Researcher: The target is an ArsR transcriptional regulator from a mine drainage metagenome: MEELADIIYATTMSEKKLEEYEEEIKKMIVPGEGVFLGDVTDKLKFSQTLLRGLIRRSSSLTIKGYKIDLVQES

The starting binder is an antibody Fv: VH: EVQLVQSGAEVKKPGESLKISCRGSGYTFTSHAIGWVRQMPGKGLEWMGIIILKISDTRYSPSFQGQVTISADKSINTAYLQWSSLKASDTAMYYCARLDVYGGRLKFSYAYWGQGTLVTVSS VL: DIQMTQSPSSLSASVGDRVTITCRASQSSKYGLNWYQQKPGKTPKLLIYAADKLQSGVPSRFSGSGSGTDFTLTISSLQPEDFATYYCQQLGSSSTFSFGQGTKVEIK

In silico complex, binder last:
Amino acid sequence: MEELADIIYATTMSEKKLEEYEEEIKKMIVPGEGVFLGDVTDKLKFSQTLLRGLIRRSSSLTIKGYKIDLVQES
Amino acid sequence: EVQLVQSGAEVKKPGESLKISCRGSGYTFTSHAIGWVRQMPGKGLEWMGIIILKISDTRYSPSFQGQVTISADKSINTAYLQWSSLKASDTAMYYCARLDVYGGRLKFSYAYWGQGTLVTVSS
Amino acid sequence: DIQMTQSPSSLSASVGDRVTITCRASQSSKYGLNWYQQKPGKTPKLLIYAADKLQSGVPSRFSGSGSGTDFTLTISSLQPEDFATYYCQQLGSSSTFSFGQGTKVEIK
């Protein structure tokens, strides 16, 4: 289930590539609701492992339950 | 320039412990994985395992699971390969190599290699 | 896990010969196949990545091809410095890297 390739890619990609994916995910976020993990994995053709690995590196995105949302300032 | 510098050759007896090192420089050490490769005398390359430095996660070839320990000290940009009890059959050259990702998530190669550490285990 | 079998295990050739080495995977993988060169007493050197991409600094007489389970390394005109052992390598779908057993290219 958890593939080494996905873990490697999530942890070793450049900051620039991470930012590109972050921007793509942000375009999918519904204000006040976020976006389902499954919708993001389907759109970007990611595994759950890859997506969770990317979000763990992000300072602007977070996972709450089954959704991704922007990190709250307040 | 990217460099991987390994610790020097070792001559050991069966049953002794050993920890060899691979120090990376010229890049952000934790931004890459480090793999370990064995080459027994006169034989081919065998992938032993890998450490994903950003998260300190290790994966082993089934042939080496439980036989060696891969670890790192990120504060000194160094990965390690370790045996708790060496055997004569551990006599080999050991390489570390940096894993690079090219052109997306499906292309992986070892473009940078350490110079090798010769380990000789004999009575 | 994926097993990589190279053919031939060894060959003898003359300077100027065209040399072809094959690598067969036990199953198809979505990951690119790499080729490495190792000269006696030296560290391995990446030649080809992603089946057909030439690594920086590698002479153009080296080329790679293939997909699925069948891959080929070709040296169009063998040079004295090309006498070495060549290895294919690929990431398998089950999370291990595998090397072929190697092909030794010797001077005739």

How does it sit?

Modeller: Mostly against the target's first helix. All structures and outcomes here are model predictions, plausible but unverified by measurement. H: and L: mark the heavy and light chains, each numbered sequentially; unprefixed residues are the target's. H:I52, H:L99, H:F108 and L:F97 surround I8, while H:I50, H:R59 and L:S95 meet L4. L:Y31 and L:L91 cover A5, and H:R105 reaches Y9, K45 and F46.

Researcher: Is H:Y110->F bad news for binding?

Modeller: No, the predicted news is neutral, so the parent, our best design so far, stays. Neither ring makes lasting target contact from this CDR-H3 position. H:R105 lets go of K45 and F46 at no apparent cost.

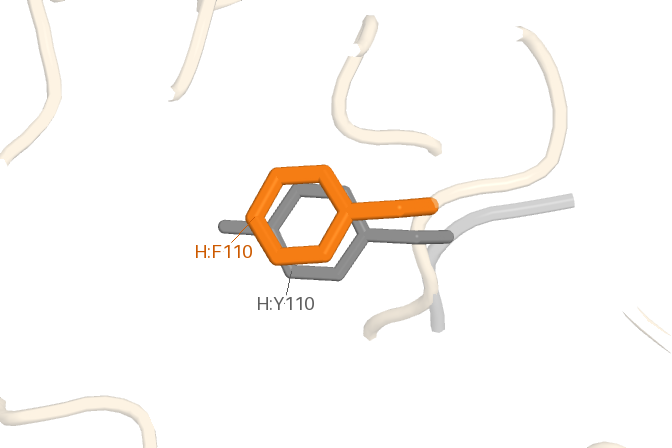
H:Y110->F, with no target residue near enough to draw; close-ups show old side chains gray, new ones orange and target residues blue. Here and below, any dashes link polar atoms that lie close in one sampled model; the discussion ignores those that don't recur across predictions.

Researcher: True or false: with H:L106->R, binding falls below the parent's.

Modeller: False; predicted binding is similar, and the parent stays. Leucine had no stable partner, whereas arginine forms a salt bridge with D6. Losing contacts from H:R59 to L4 and H:R105 to K45 and F46 may offset that.

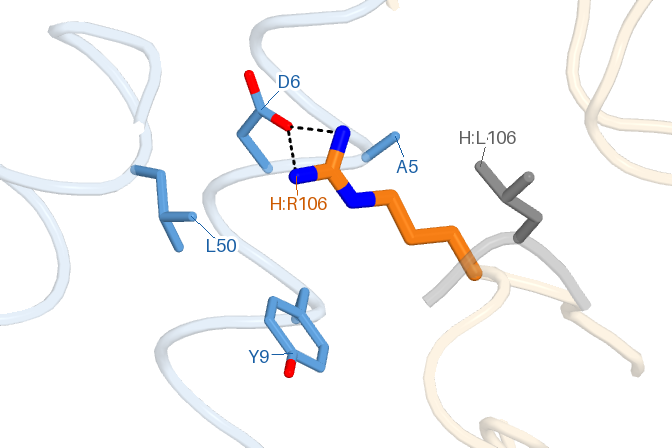
H:L106->R near A5, D6, Y9 and L50, with the old binder laid onto the new pose.

Researcher: Does H:L106->R + H:F108->Y hold the target more tightly?

Modeller: Yes, as modelled, and it becomes the parent. Arginine bridges to D6 and lies against Y9. Tyrosine keeps phenylalanine's contacts with A5 and I8, and both new residues hydrogen-bond to A5's backbone. H:R105 disengages. Since arginine alone was neutral, tyrosine seems to help, at least in its company.

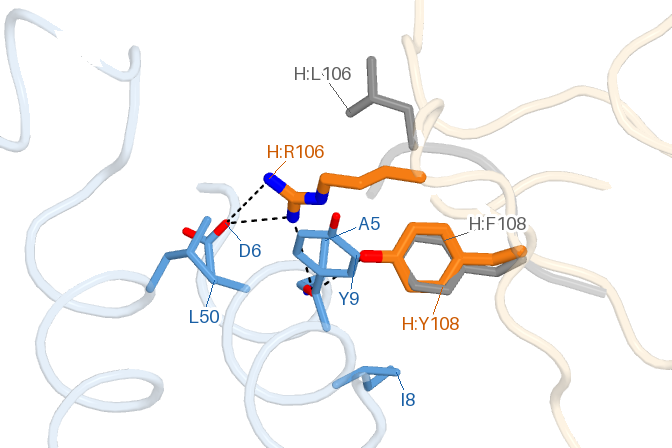
H:L106->R + H:F108->Y beside A5, D6, I8, Y9 and L50.

Researcher: Is the binder worse after H:K54->V + H:R59->K?

Modeller: Yes, far worse in prediction, with no reliable pose. In the parent's CDR-H2, H:K54 touches T11 and H:R59 pairs with E3. Valine and lysine both have less reach than what they replace, but their effects can't be separated.

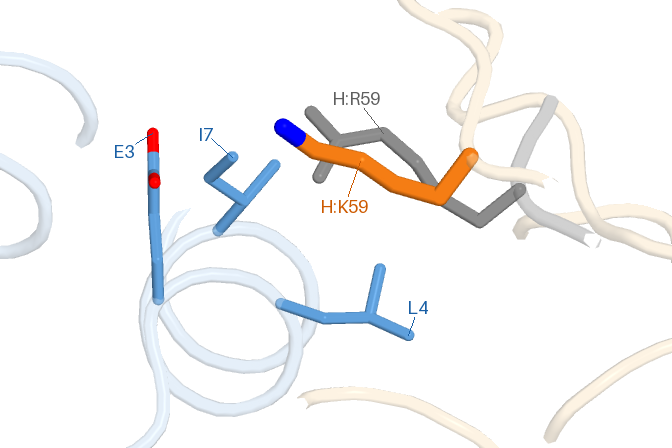
H:R59->K with E3, L4 and I7.

Researcher: Does H:Y108->D spell trouble?

Modeller: Yes, predicted binding suffers badly, and the binder finds no convincing placement. Aspartate removes the ring covering A5 and I8 and probably puts a charge against nonpolar surface.

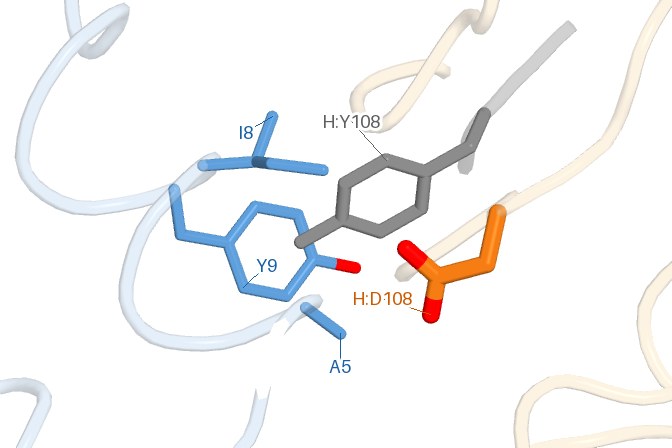
H:Y108->D with A5, I8 and Y9.

Researcher: True or false: H:D57->K + H:R106->I binds less well than the parent.

Modeller: True, the model expects weaker binding and leaves the pose uncertain. H:D57 only grazed I7, while H:R106 engaged A5, D6 and Y9. Isoleucine cannot make a salt bridge, though the charge reversal at H:57 could also matter.

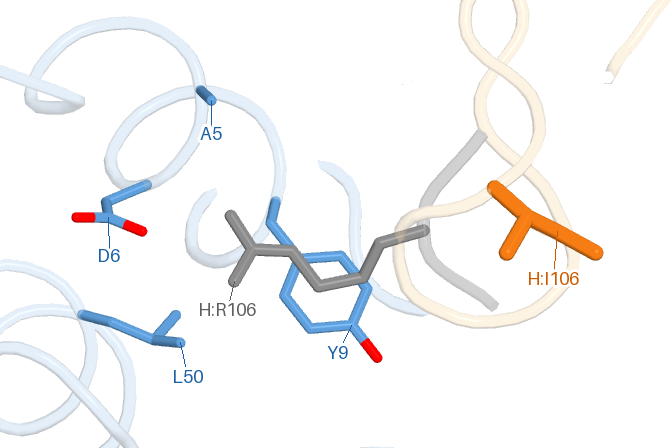
H:R106->I near A5, D6, Y9 and L50, with the variant laid onto the earlier pose.

Researcher: Does H:I52->L + H:Y108->F tighten the grip?

Modeller: Seemingly not; the predicted grip is similar, so neither edit is kept. Leucine covers I7, I8 and T11 as isoleucine did. Phenylalanine retains the nonpolar contacts, but both CDR-H3 hydrogen bonds to A5 go. New contacts, including a salt bridge from H:K54 to E15, may compensate.

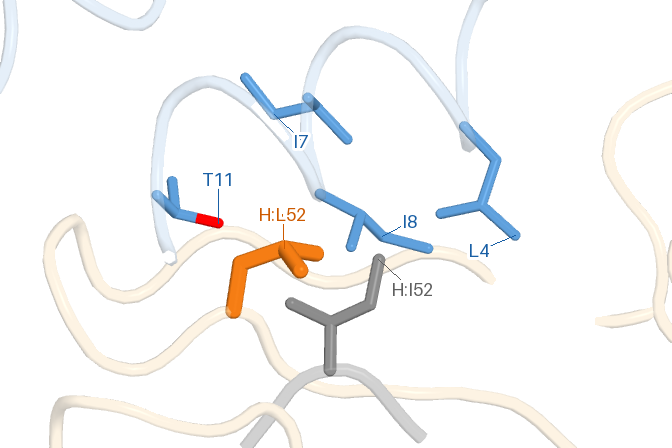
H:I52->L among L4, I7, I8 and T11.

Researcher: Is it a worse binder with H:H32->Q?

Modeller: No, computed binding is about the same, and histidine stays. Glutamine rests against T12, which histidine only brushed from CDR-H1, but that apparently adds little.

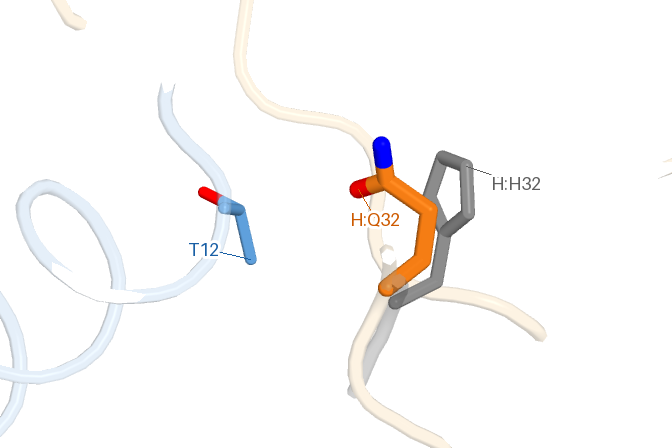
H:H32->Q beside T12.

Researcher: Is H:I55->T + H:R59->K + L:S94->A + L:S95->G bad news?

Modeller: Yes, predicted binding drops sharply, without a trustworthy pose. The parent has H:I55 against T11, H:R59 paired with E3, L:S94 skimming M1 and L:S95 hydrogen-bonded to L4's backbone. Disturbing both ends of the helix may be too much; no single edit can be blamed.

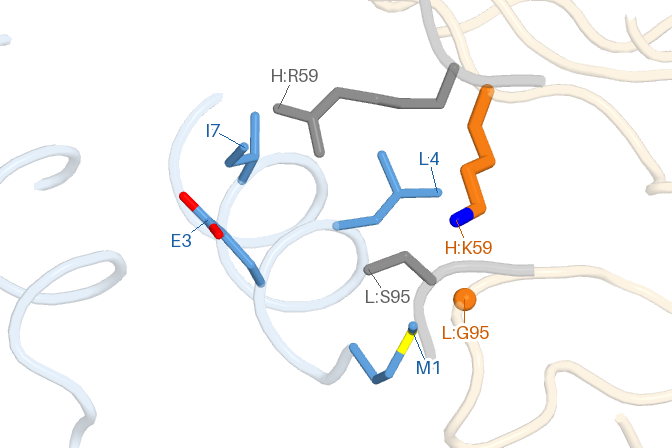
H:R59->K and L:S95->G with M1, E3, L4 and I7.

Researcher: True or false: H:I55->V + L:S94->D falls short of the parent.

Modeller: True, by a wide predicted margin, and no pose is dependable. Valine offers T11 less surface, and aspartate puts negative charge near M1, just before the acidic E2 and E3. Either could be responsible.

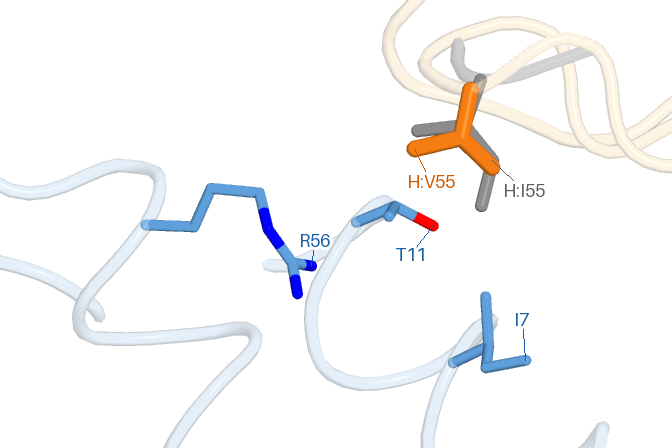
H:I55->V with I7, T11 and R56.

Researcher: Does the H:K54->R variant hold on more tightly?

Modeller: Yes, in the model, making it the new parent. Lysine touched T11; arginine also hydrogen-bonds to its backbone and lies against R57. Both bring positive charge near R57, but the broad guanidinium group's added contacts probably outweigh any repulsion.

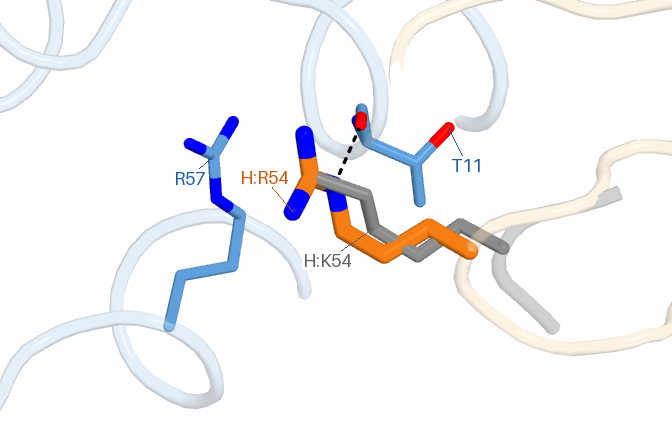
H:K54->R beside T11 and R57.

Researcher: Is binding worse after H:I55->Y + H:R106->I?

Modeller: Yes, it is predicted to be much worse, in a different pose. H:55 leaves T11 to hydrogen-bond with D6 and touch Y9, while H:106 trades A5, D6 and Y9 for I7. Added bulk or the lost salt bridge could drive the rearrangement.

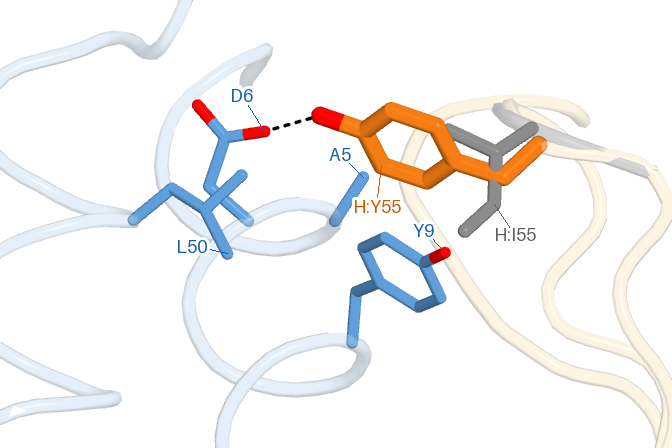
H:I55->Y near A5, D6, Y9 and L50, with the old binder laid onto the new pose.

Researcher: Is H:S31->N + H:R54->S bad for binding?

Modeller: Yes, predicted binding suffers. H:31 just skims T12 either way. Serine at H:54 hardly reaches T11 and loses arginine's hydrogen bond and contact with R57, making it the likelier cause.

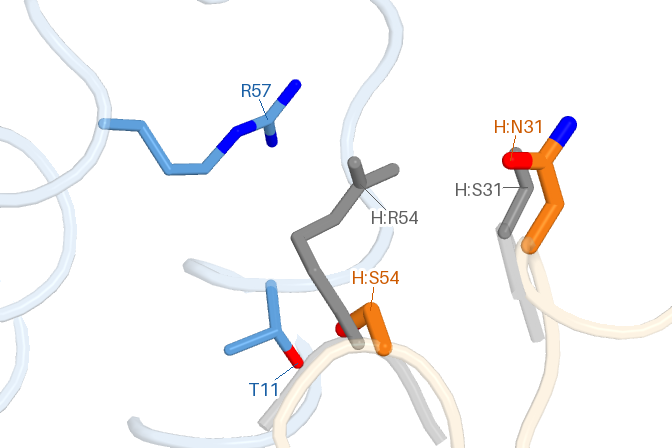
H:S31->N + H:R54->S with T11 and R57.

Researcher: True or false: H:R59->K + H:L99->Y + L:S95->K + L:T96->N binds less well than the parent.

Modeller: True, far less well as computed, and the pose shifts. H:59 still meets L4, and L:96 stays out of contact. The larger H:Y99 touches A5 as well as I8, while L:K95 gives up serine's hold on L4. H:I50 loses L4 and H:I52 loses I7; new contacts from H:Y108 and L:Y31 apparently don't compensate.

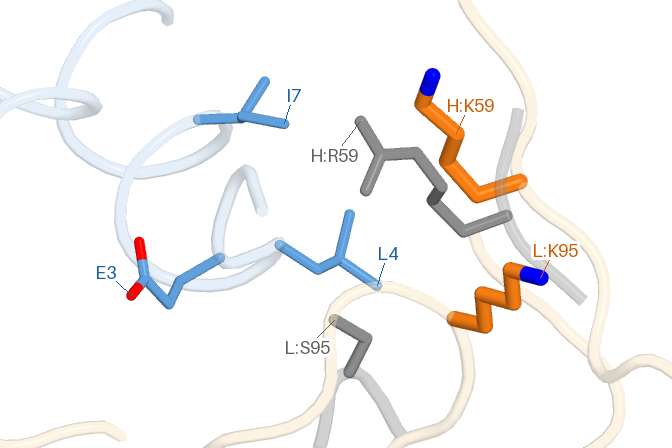
H:R59->K and L:S95->K with E3, L4 and I7.

Researcher: Does H:R105->S + L:G92->S grip more tightly?

Modeller: Yes, the predicted grip improves, and this becomes the parent. Neither position has a lasting target contact before or after, so the contacts don't explain it.

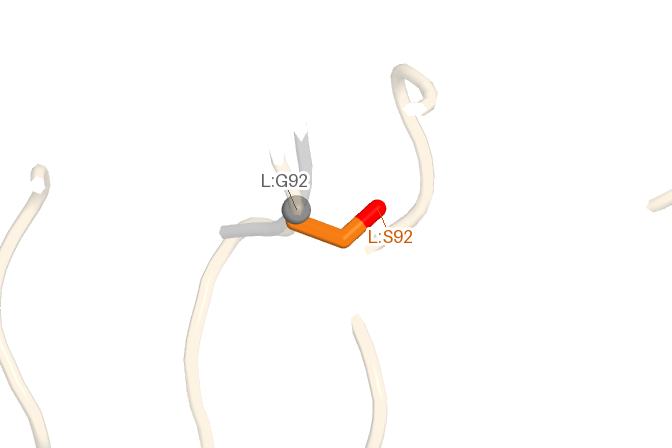
L:G92->S, with no target residue close enough to draw.

Researcher: Is the binder worse with H:R106->L?

Modeller: Yes, predicted binding is far weaker. Leucine keeps Y9 but loses the D6 salt bridge and A5 hydrogen bond, despite a new bond from H:G104's backbone to Y9. This exchange made little difference in the starting design, so arginine's value seems to depend on its surroundings.

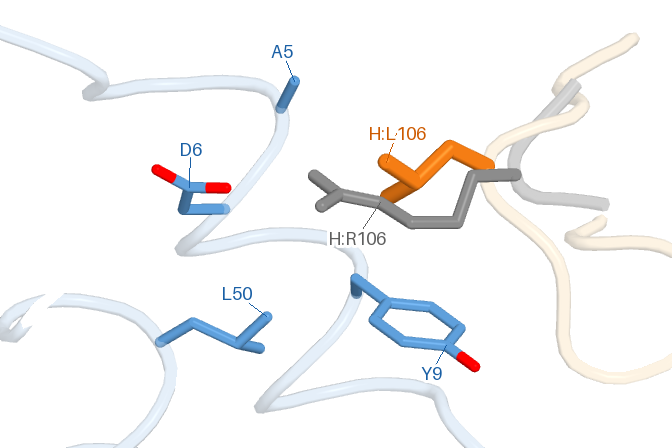
H:R106->L beside A5, D6, Y9 and L50.

Researcher: Is H:A33->P + H:Y102->R + H:S105->E + L:Q55->E bad news?

Modeller: No, good news: predicted binding rises, and all four are kept. Proline settles against T12, which alanine only grazed, and H:H32 and H:V101 join it. H:E105 brushes Y9, while H:102 and L:55 remain out of contact. H:I52 loses I8, and L:S95 its hydrogen bond to L4. Enclosing T12 may help, but no edit is isolated.

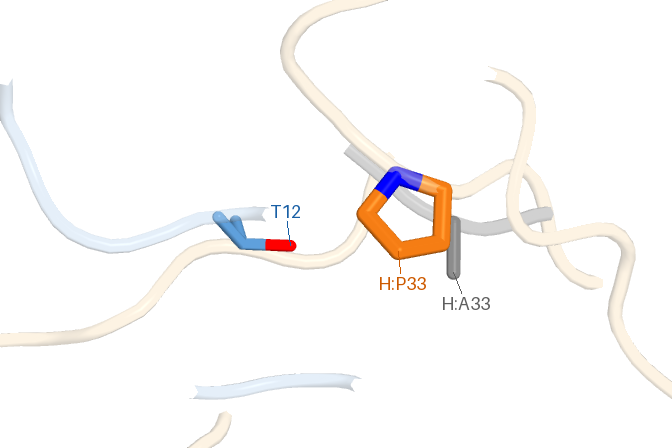
H:A33->P beside T12.

Researcher: Which design comes out best overall?

Modeller: The one from that round, with a confident interface and predicted binding far better than at the start. It carries H:A33->P + H:K54->R + H:Y102->R + H:R105->E + H:L106->R + H:F108->Y + L:Q55->E + L:G92->S.

Its sequence is: VH: EVQLVQSGAEVKKPGESLKISCRGSGYTFTSHPIGWVRQMPGKGLEWMGIIILRISDTRYSPSFQGQVTISADKSINTAYLQWSSLKASDTAMYYCARLDVRGGERKYSYAYWGQGTLVTVSS VL: DIQMTQSPSSLSASVGDRVTITCRASQSSKYGLNWYQQKPGKTPKLLIYAADKLESGVPSRFSGSGSGTDFTLTISSLQPEDFATYYCQQLSSSSTFSFGQGTKVEIK

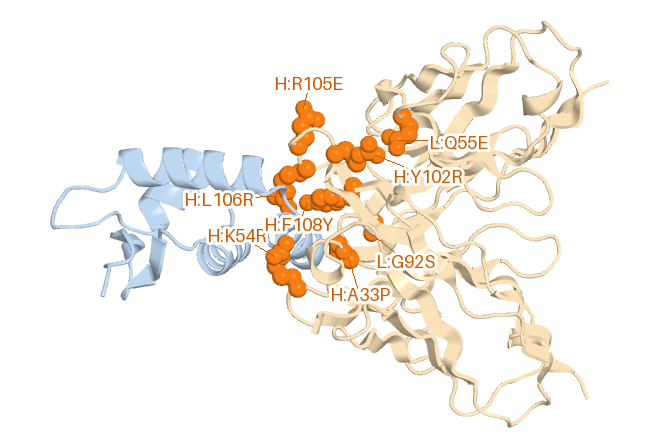
The final complex, target pale blue and binder pale orange, with side chains that differ from the start as orange spheres.

Researcher: What does this target want from a binder?

Modeller: The predictions favor nonpolar cover along the first helix: an aromatic ring at H:108 over A5 and I8, H:L99 and L:F97 at I8, H:I50 at L4, and isoleucine or leucine at H:52 against I7 and T11. Around that they favor arginine at H:106 for D6 and A5's backbone, and at H:54 for T11. The best design also surrounds T12 and pairs H:R59 with E3 and L:K30 with E2.

They argue against aspartate at H:108, leucine or isoleucine at H:106 once the arginine is established, and probably short side chains at H:54. Every variant altering H:I55, H:R59 or CDR-L3's L:S94 or L:S95 fares far worse, though always alongside other edits, so leaving those alone is the cautious reading.